Engineer: A glycine sits at this site, between the two cysteines of the heme-attachment motif in our target, a bacterial cytochrome c.

The target sequence is MIAARSMLFAAMLLIATSSLRADPRTDYLLHCSGCHLPDGTGHSPQVPTLHDVIGRLVAEPAGRSYIVRVPGASQVPIDDKRLTELVNWILTEFNSDTLPENFRLLTEREVKRARDEVLADPARYRAENFPDY

The starting two-helix minibinder is SLIEQIIEYILLKIEIIIMKKLIKKYKKQGNYQLYKYFKIMLKFAKKLLKEAKKELIEMIKKILQ

Here is the predicted structure of the unmutated complex.
């Protein structure tokens, strides 16, 4: 009776949370789009665009880690699997024209490693390591 | 559209809440560099929120009047 109602309510909450965690577009809207905007264009110069340049950066191993090492990405409060899906979605959604021809999706292992190596000054690191970008 | 503006406003408020939690975390951890990074981001996000609120109010005024 009361226990059955509580279990039904808990089950409904679990189903609702499963539905809401579904895809990387939802994670982008919740965690990135407030500053980068829904279309990824950002607010130059404080919030850089997510278009084109990061697709070129991931041609380099250091660039693949850099895009996750930025605190705005690495510190998002989601697990490594969801962050991996989120970053790969950003790459394919906003960078289809600039991704390398043989681009392989980031792996969860790469993302987990990069999250442990957060850059406190990502703009300086980018300028020093990717001057042509 | 009005709906898109309402959604963007709400999402920005959620991001601000998350940033405040991160700032508190890094202050406790003594991670001054990340604390400073997110303090700067929070200041900018609050500016964006003020601008979004003004735009939302203007759109509502047009619909009602």
């Amino acid at each position: 009776m009361i226990a059955a109602r509580s279990m039904l309510f808990a089950a409904m909450l679990l189903i609702a949370t499963s539905s809401l965690r579904a895809d990387p577009r939802t994670d982008y809207l919740l965690h990135c789009s407030g500053c980068h905007l829904p279309d990824g264009t950002g607010h130059s110069p404080q919030v850089p665009t997510l278009h084109d340049v990061i697709g070129r950066l991931v041609a380099e191993p250091a660039g693949r880690s850099y895009i996750v090492r930025v605190p705005g990405a690495s510190q998002v409060p989601i697990d490594d699997k969801r962050l991996t899906e989120l970053v790969n979605w950003i790459l394919t959604e906003f960078n289809s024209d600039t991704l390398p021809e043989n681009f392989r999706l980031l792996t969860e292992r790469e993302v987990k490693r990069a999250r442990d190596e957060v850059l406190a000054d990502p703009a300086r690191y980018r300028a020093e390591n990717f001057p042509d970008y | 559209s009005l709906i898109e503006q309402i959604i963007e406003y709400i999402l920005l408020k959620i991001e601000i809440i998350i940033m405040k939690k991160l700032i508190k975390k890094y202050k406790k951890q003594g991670n001054y560099q990340l604390y400073k990074y997110f303090k700067i981001m929070l200041k900018f996000a609050k500016k964006l929120l003020k601008e979004a609120k003004k735009e939302l109010i203007e759109m509502i005024k047009k619909i009602l009047q």

Analyst: The structures and binding effects here may be plausible, but all are computed rather than measured. Each trial makes substitutions in the parent, the best binder so far, and is compared with it.

Engineer: First come p.Leu12Tyr, p.Met19Gly, p.Leu22Gln and p.Phe44Met. Binder Leu12 touches target Gly34, binder Met19 and Leu22 graze target Cys35 and Gln75 respectively, and binder Phe44 lies against target His43, Gln46 and Val47. Keep or toss, binding-wise?

Analyst: Toss; predicted binding worsens. No reliable pose emerges, so contacts cannot explain the loss.

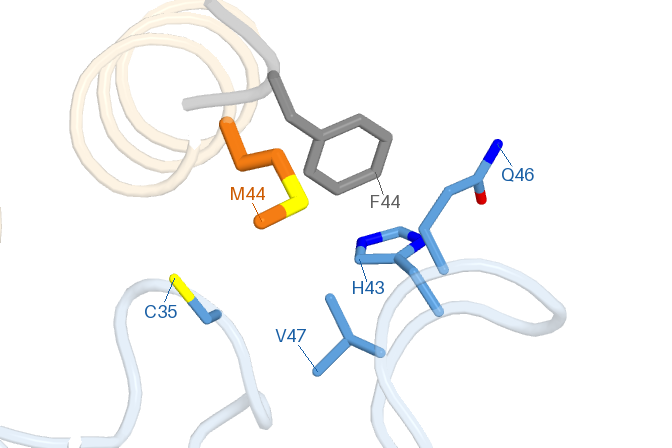
The p.Phe44Met substitution near target His43, Gln46 and Val47, with the old side chain gray, the new orange and target residues blue. Each close-up shows one of several predicted models, with close polar atoms joined by dashes; the discussion ignores those that don't recur across predictions.

Engineer: Binder Gln33 touches target Ala120, and binder Tyr37 meets target Pro71 and Pro122. Classify p.Gln33Gly with p.Tyr37Phe as affinity-enhancing, affinity-reducing or neutral.

Analyst: Strongly affinity-reducing, by prediction, with the binder's placement uncertain. Glycine may loosen the second helix, or the lost hydroxyl may matter.

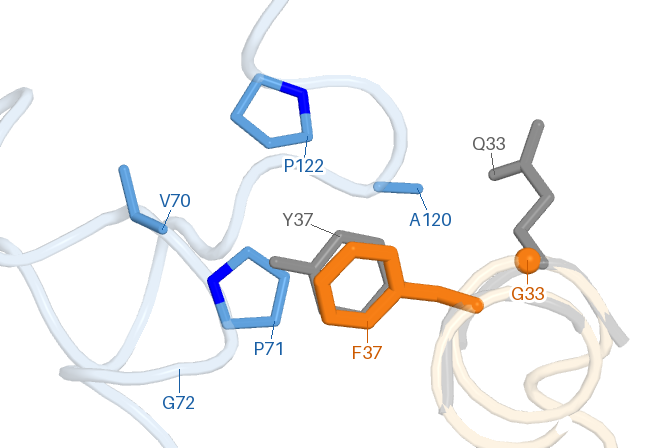
The p.Tyr37Phe and p.Gln33Gly variant, overlaid on the parent's pose near target Pro71, Ala120 and Pro122.

Engineer: Binder Ile14 grazes target Leu30, while binder Glu15 hydrogen-bonds to the backbone of target Cys32, Ser33 and Gly34. Is p.Ile14Tyr with p.Glu15Ile favourable?

Analyst: Neutral; predicted binding is about the same. The tyrosine touches target Leu30 and His31, and the isoleucine only His31. Added packing may offset the lost hydrogen bonds. The parent stays.

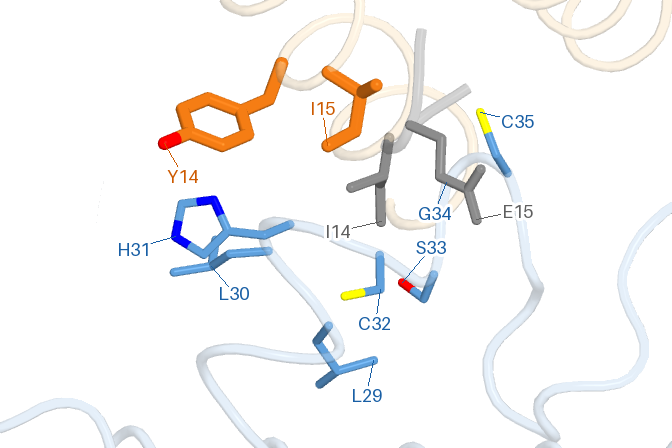
Substitutions p.Glu15Ile and p.Ile14Tyr beside target Leu29 through Cys35.

Engineer: Next are p.Ile7Glu and p.Leu22Gln. The isoleucine has no stable contact, and the leucine only brushes target Gln75. Keep or toss?

Analyst: Keep both; predicted binding improves. Binder Gln22 hydrogen-bonds to the backbone of target Gln75, while binder Glu7 grazes target Leu29. The amide offers a bond leucine cannot make, a plausible contribution, though neither substitution is isolated.

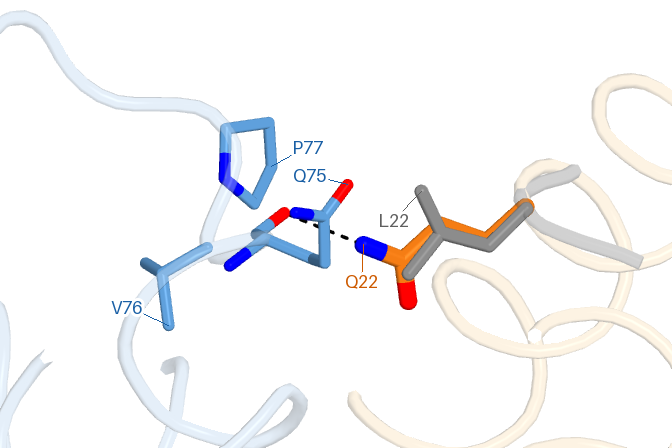
The p.Leu22Gln substitution beside target Gln75, Val76 and Pro77.

Engineer: Binder Glu15 now bonds to the backbone of target Gly34 and Cys35, and binder Leu34 contacts target Pro71, Gln75 and Val118. How do you classify p.Glu15Lys with p.Leu34Gln?

Analyst: Sharply affinity-reducing in the prediction, without a dependable pose. Lysine cannot accept hydrogen bonds as glutamate does, and glutamine may suit the largely nonpolar patch poorly.

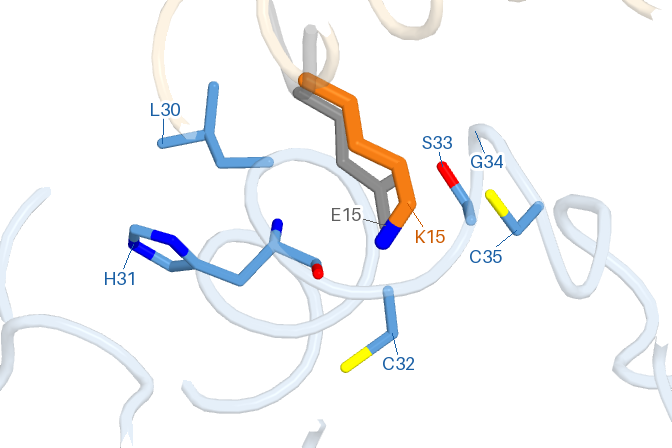
The p.Glu15Lys substitution, overlaid on the parent's pose near target Leu30 through Cys35.

Engineer: Consider p.Glu15Trp, p.Gln33Ile, p.Phe38Trp and p.Leu48Tyr. On the target, the glutamate holds that same backbone, the glutamine touches Ala120, the phenylalanine Pro71 and Gln75, and the leucine Cys35 and His43. Is this favourable?

Analyst: No, it is predicted to be very unfavourable. The binder finds no convincing placement, perhaps because three larger side chains crowd the interface.

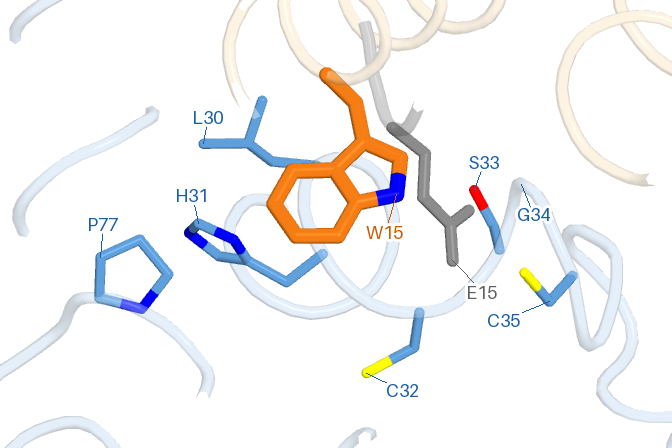
The p.Glu15Trp substitution near target Leu30 through Cys35 and Pro77.

Engineer: Both p.Leu12Tyr and p.Glu15Gly replace residues contacting target Gly34. Keep or toss?

Analyst: Toss; modelled binding worsens. Binder Tyr12 bonds to the backbone of target Gly34, and binder Glu8 gains a salt bridge to target Arg25, but the new glycine merely brushes target Leu30. Lost glutamate bonds and a more flexible helix may outweigh those gains.

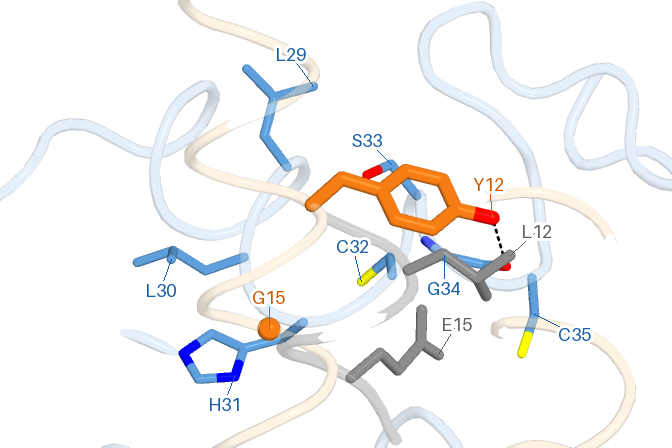
Substitutions p.Glu15Gly and p.Leu12Tyr beside target Leu29 through Cys35.

Engineer: Classify p.Glu15Ala, p.Ile23Val, p.Met41Ala and p.Leu48Thr together. The glutamate bonds to target Gly34 and Cys35, the leucine touches target Cys35 and His43, and the other two lack lasting contacts.

Analyst: Affinity-enhancing, as modelled, so all four carry forward. Binder Thr48 hydrogen-bonds to target His43 and the Gly34 backbone, and touches target Leu37. Binder Ala15 meets target Leu30. Elsewhere, binder Glu7 forms a salt bridge with target Arg25, and binder Tyr37 bonds to the backbone of target Gly72. Threonine's hydroxyl and the smaller side chains may together let the helices seat better.

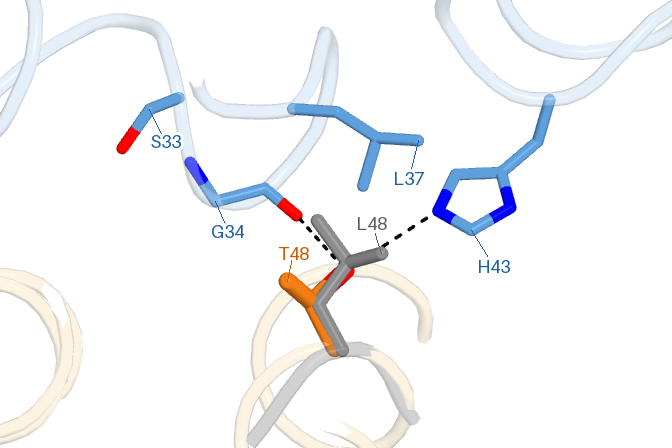
The p.Leu48Thr substitution near target Gly34, Leu37 and His43, with the old binder overlaid on the new pose.

Engineer: Now p.Leu11Ile, p.Leu34Asp, p.Tyr37Ile and p.Phe38Lys. Binder Leu11 touches target Ser19, Leu29 and Leu30, and the other three gather around target Pro71. Is that a favourable set?

Analyst: No, predicted binding falls steeply. Binder Ile11 still meets both target leucines and binder Asp34 bonds to target Gln75, but positions 37 and 38 disengage. Binder Gln22 and Tyr26 also lose their bonds to target Gln75. Stripping the nonpolar cover from the proline is a likely cause.

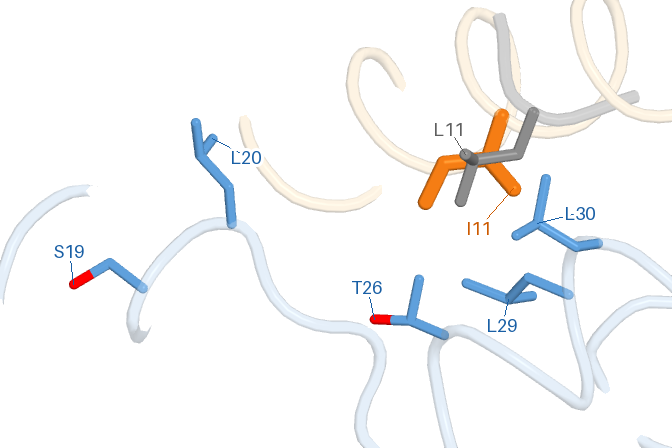
The p.Leu11Ile substitution near target Ser19, Leu29 and Leu30.

Engineer: Binder Ala45 rests on target Gly34, which binder Thr48 hydrogen-bonds along with target His43. Keep or toss p.Ala45Tyr with p.Thr48Leu?

Analyst: Toss; computed binding is far worse. The tyrosine bonds to the target backbone from Leu30 to Gly34, yet the threonine's bonds vanish, binder Phe38 leaves target Pro71, and binder Glu8 leaves target Leu29 and Pro38. The added bulk may shift the binder out of place.

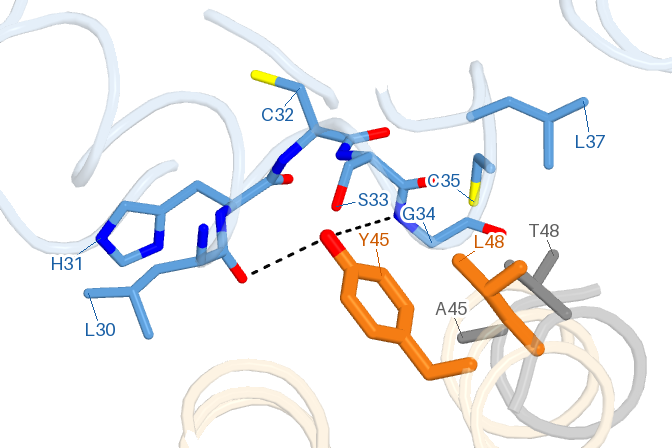
Substitutions p.Ala45Tyr and p.Thr48Leu near target Leu30 through Cys35 and Leu37.

Engineer: Binder Ala15 touches target Leu30, and binder Phe44 covers target His43, Gln46 and Val47. Which class fits p.Ala15Asn with p.Phe44Tyr?

Analyst: Affinity-enhancing, by prediction; both join the parent. The asparagine bonds to the backbone of target Leu30 and Gly34 and touches target His31, while the tyrosine keeps the old ring's partners. A short amide seems suited to this exposed backbone, although either substitution could contribute.

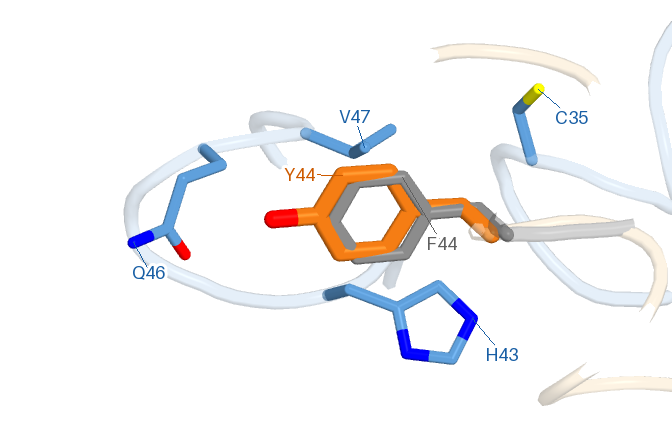
The p.Phe44Tyr substitution beside target Cys35, His43, Gln46 and Val47.

Engineer: Would p.Ile17Pro with p.Tyr26Trp be favourable? The isoleucine makes no regular contact, and the tyrosine both leans on and hydrogen-bonds to target Gln75.

Analyst: Yes, favourable in the model, and both are retained. The tryptophan lies against target Gln75 without that bond, and the proline stays off the target. Binder Tyr44 gains target Cys35, while binder Asn15 loses its backbone bonds. A broader ring may help, but proline usually disrupts helices, and the contacts do not readily explain the gain.

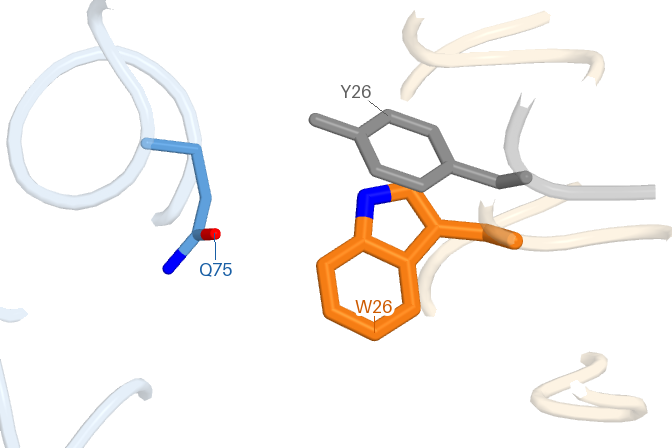
The p.Tyr26Trp substitution beside target Gln75.

Engineer: Binder Leu11 sits against target Leu29 and Leu30, and binder Phe38 against target Pro71 and Gln75. Keep or toss p.Leu11Phe with p.Phe38Leu?

Analyst: Toss; expected binding drops greatly, and no trustworthy pose remains. Both positions stay hydrophobic, which suggests that shape matters at one or both.

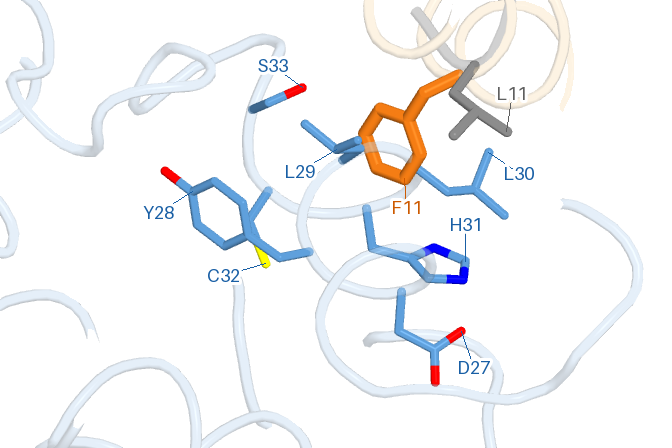
The p.Leu11Phe substitution, overlaid on the parent's pose near target Asp27 through Ser33.

Engineer: Classify p.Glu8Asn, p.Leu11Phe, p.Ala41Leu and p.Tyr44Gly. On the target, the glutamate touches Leu29 and Pro38, the leucine meets Leu29 and Leu30, the alanine grazes Cys35, and the tyrosine covers Cys35, His43, Gln46 and Val47.

Analyst: Heavily affinity-reducing, as computed, with the pose unresolved. Glycine removes a broad packing surface, while phenylalanine and leucine may crowd their neighbours.

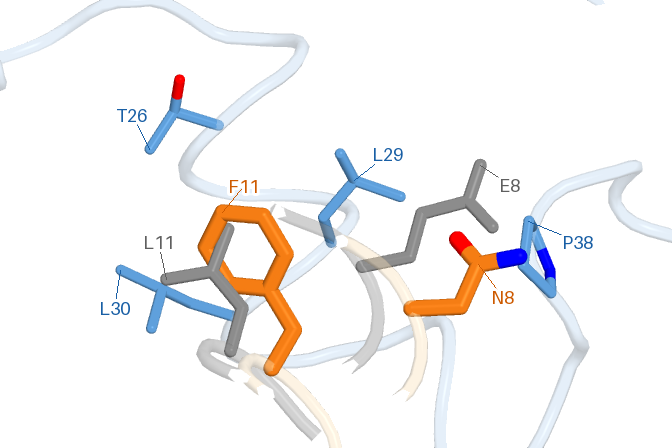
Substitutions p.Leu11Phe and p.Glu8Asn near target Thr26, Leu29, Leu30 and Pro38.

Engineer: Take p.Glu8Trp, p.Trp26Leu, p.Tyr37Trp and p.Tyr44Leu. In order, the old residues touch target Leu29 and Pro38; Gln75; Pro71, Gly72 and Pro122; and Cys35 plus the His43 loop. Is this favourable?

Analyst: Neither favourable nor harmful, by prediction, so the parent stands. Binder Trp8 bonds to target Ser33, and binder Asn15 regains its bond to target Leu30. Binder Leu26 disengages, and positions 37 and 44 keep only part of their packing. Gains and losses probably cancel.

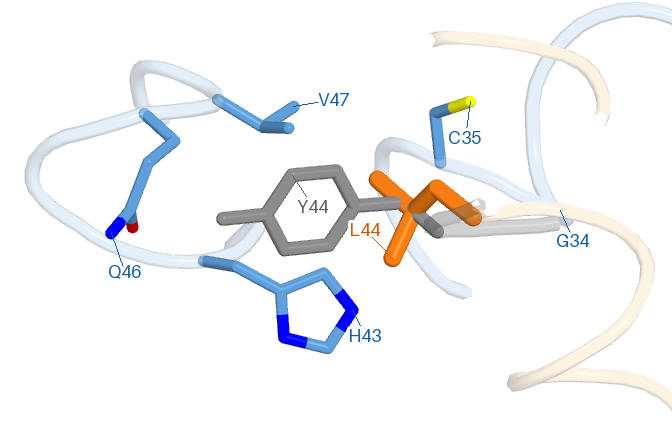
The p.Tyr44Leu substitution near target Cys35, His43, Gln46 and Val47.

Engineer: Next are p.Glu7Met, p.Gln22Met, p.Leu34Val and p.Phe38Tyr. The glutamate pairs with target Arg25, the glutamine bonds to target Gln75, and the other two touch target Pro71. Keep or toss?

Analyst: Toss; predicted binding weakens. Binder Val34 still meets target Pro71, and binder Tyr38 adds a bond to its backbone. The methionines, however, supply neither the salt bridge nor the hydrogen bond, which may cost more.

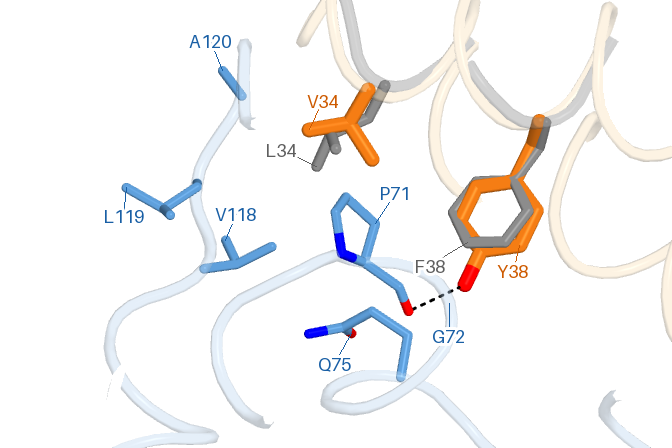
Substitutions p.Phe38Tyr and p.Leu34Val near target Pro71, Gln75, Val118 and Ala120.

Engineer: How would you classify p.Ile16Val, p.Tyr44Phe, p.Thr48Leu and p.Lys54Glu? Only the tyrosine and threonine steadily engage the target, around Gly34, Cys35 and the His43 loop.

Analyst: Strongly affinity-reducing in the model. Binder Leu48 just brushes target Gly34, and binder Phe44 lacks the contacts with target Cys35 and Gln46. Both trials restoring this leucine fare badly, which implicates the threonine's hydrogen bonds without isolating them.

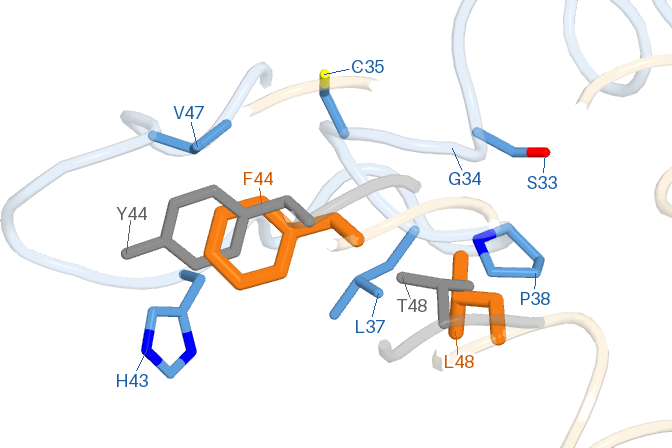
Substitutions p.Tyr44Phe and p.Thr48Leu near target Gly34, Leu37, His43 and Val47.

Engineer: Binder Leu11 contacts target Leu29 and Leu30, and binder Leu34 contacts target Pro71 and Val118. Is p.Leu11Gln with p.Leu34Ile favourable?

Analyst: Roughly neutral for predicted binding, leaving the parent unchanged. The glutamine keeps both leucine contacts, presumably through its methylene groups, and the isoleucine trades target Pro71 for Ala120.

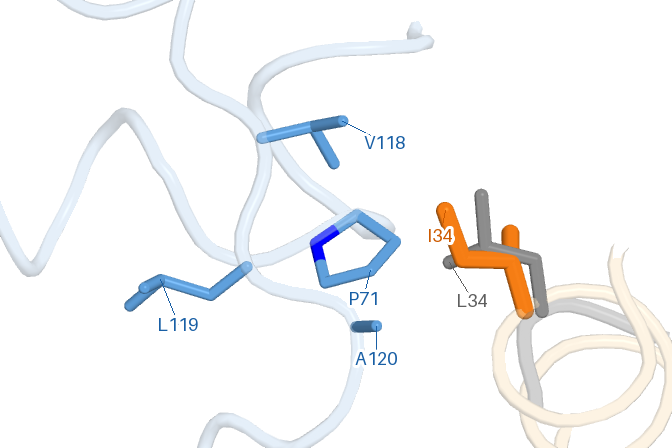
The p.Leu34Ile substitution near target Pro71, Val118, Leu119 and Ala120.

Engineer: Binder Leu12 now touches target Ser33, and binder Phe38 still meets target Pro71 and Gln75. Keep or toss p.Leu12Ala with p.Phe38Met?

Analyst: Toss; computed binding worsens. The alanine loses contact, and binder Glu8 leaves target Leu29. Methionine keeps the ring's partners, but a flexible chain may fit them less snugly.

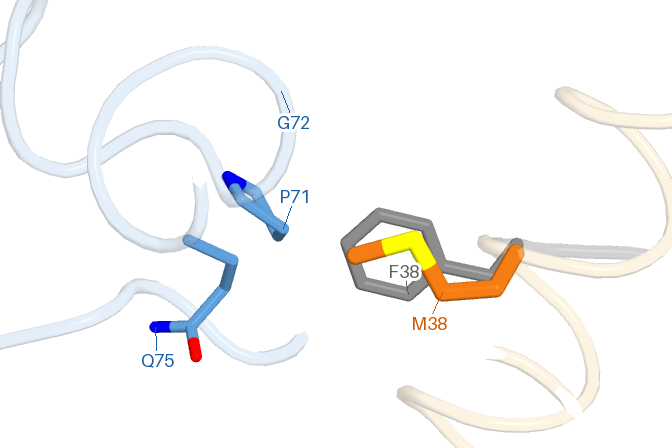
The p.Phe38Met substitution beside target Pro71, Gly72 and Gln75.

Engineer: Which design is best overall?

Analyst: The parent produced by p.Ile17Pro and p.Tyr26Trp. Relative to the start, it also carries p.Ile7Glu, p.Glu15Asn, p.Leu22Gln, p.Ile23Val, p.Met41Ala, p.Phe44Tyr and p.Leu48Thr. Its predicted binding is far better, and its interface is modelled with confidence.

Its sequence is SLIEQIEEYILLKINIPIMKKQVKKWKKQGNYQLYKYFKIALKYAKKTLKEAKKELIEMIKKILQ

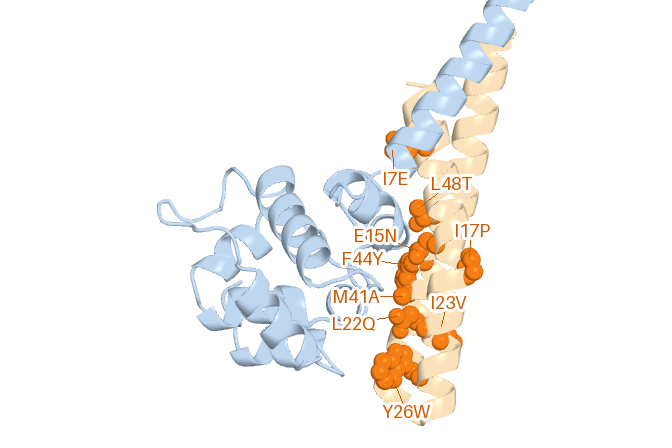
The final complex, with the target pale blue, the binder pale orange and side chains differing from the start as orange spheres.

Engineer: What does this target want from a binder?

Analyst: The predictions favour nonpolar packing combined with well-placed polar groups, though substitutions always come in sets, so each preference is an inference. Binder Tyr37 and Phe38 supply rings around target Pro71, supported by an aliphatic residue at 34. Binder Tyr44 covers the target's His43 loop, binder Trp26 lies against target Gln75, and a leucine-sized residue at binder position 11 meets target Leu29 and Leu30.

For polar contacts, they favour binder Thr48 bridging target Gly34 and His43, binder Gln22 reaching the backbone of target Gln75, and binder Glu7 opposite target Arg25. Binder position 15 does well with a compact asparagine or alanine.

They disfavour sets that replace binder Phe38, restore leucine at 48, or introduce phenylalanine at 11, polar residues at 34, tyrosine at 45, lysine or tryptophan at 15, or glycine within the helices. Extra hydrogen bonds are not expected to help reliably when existing contacts are lost in exchange.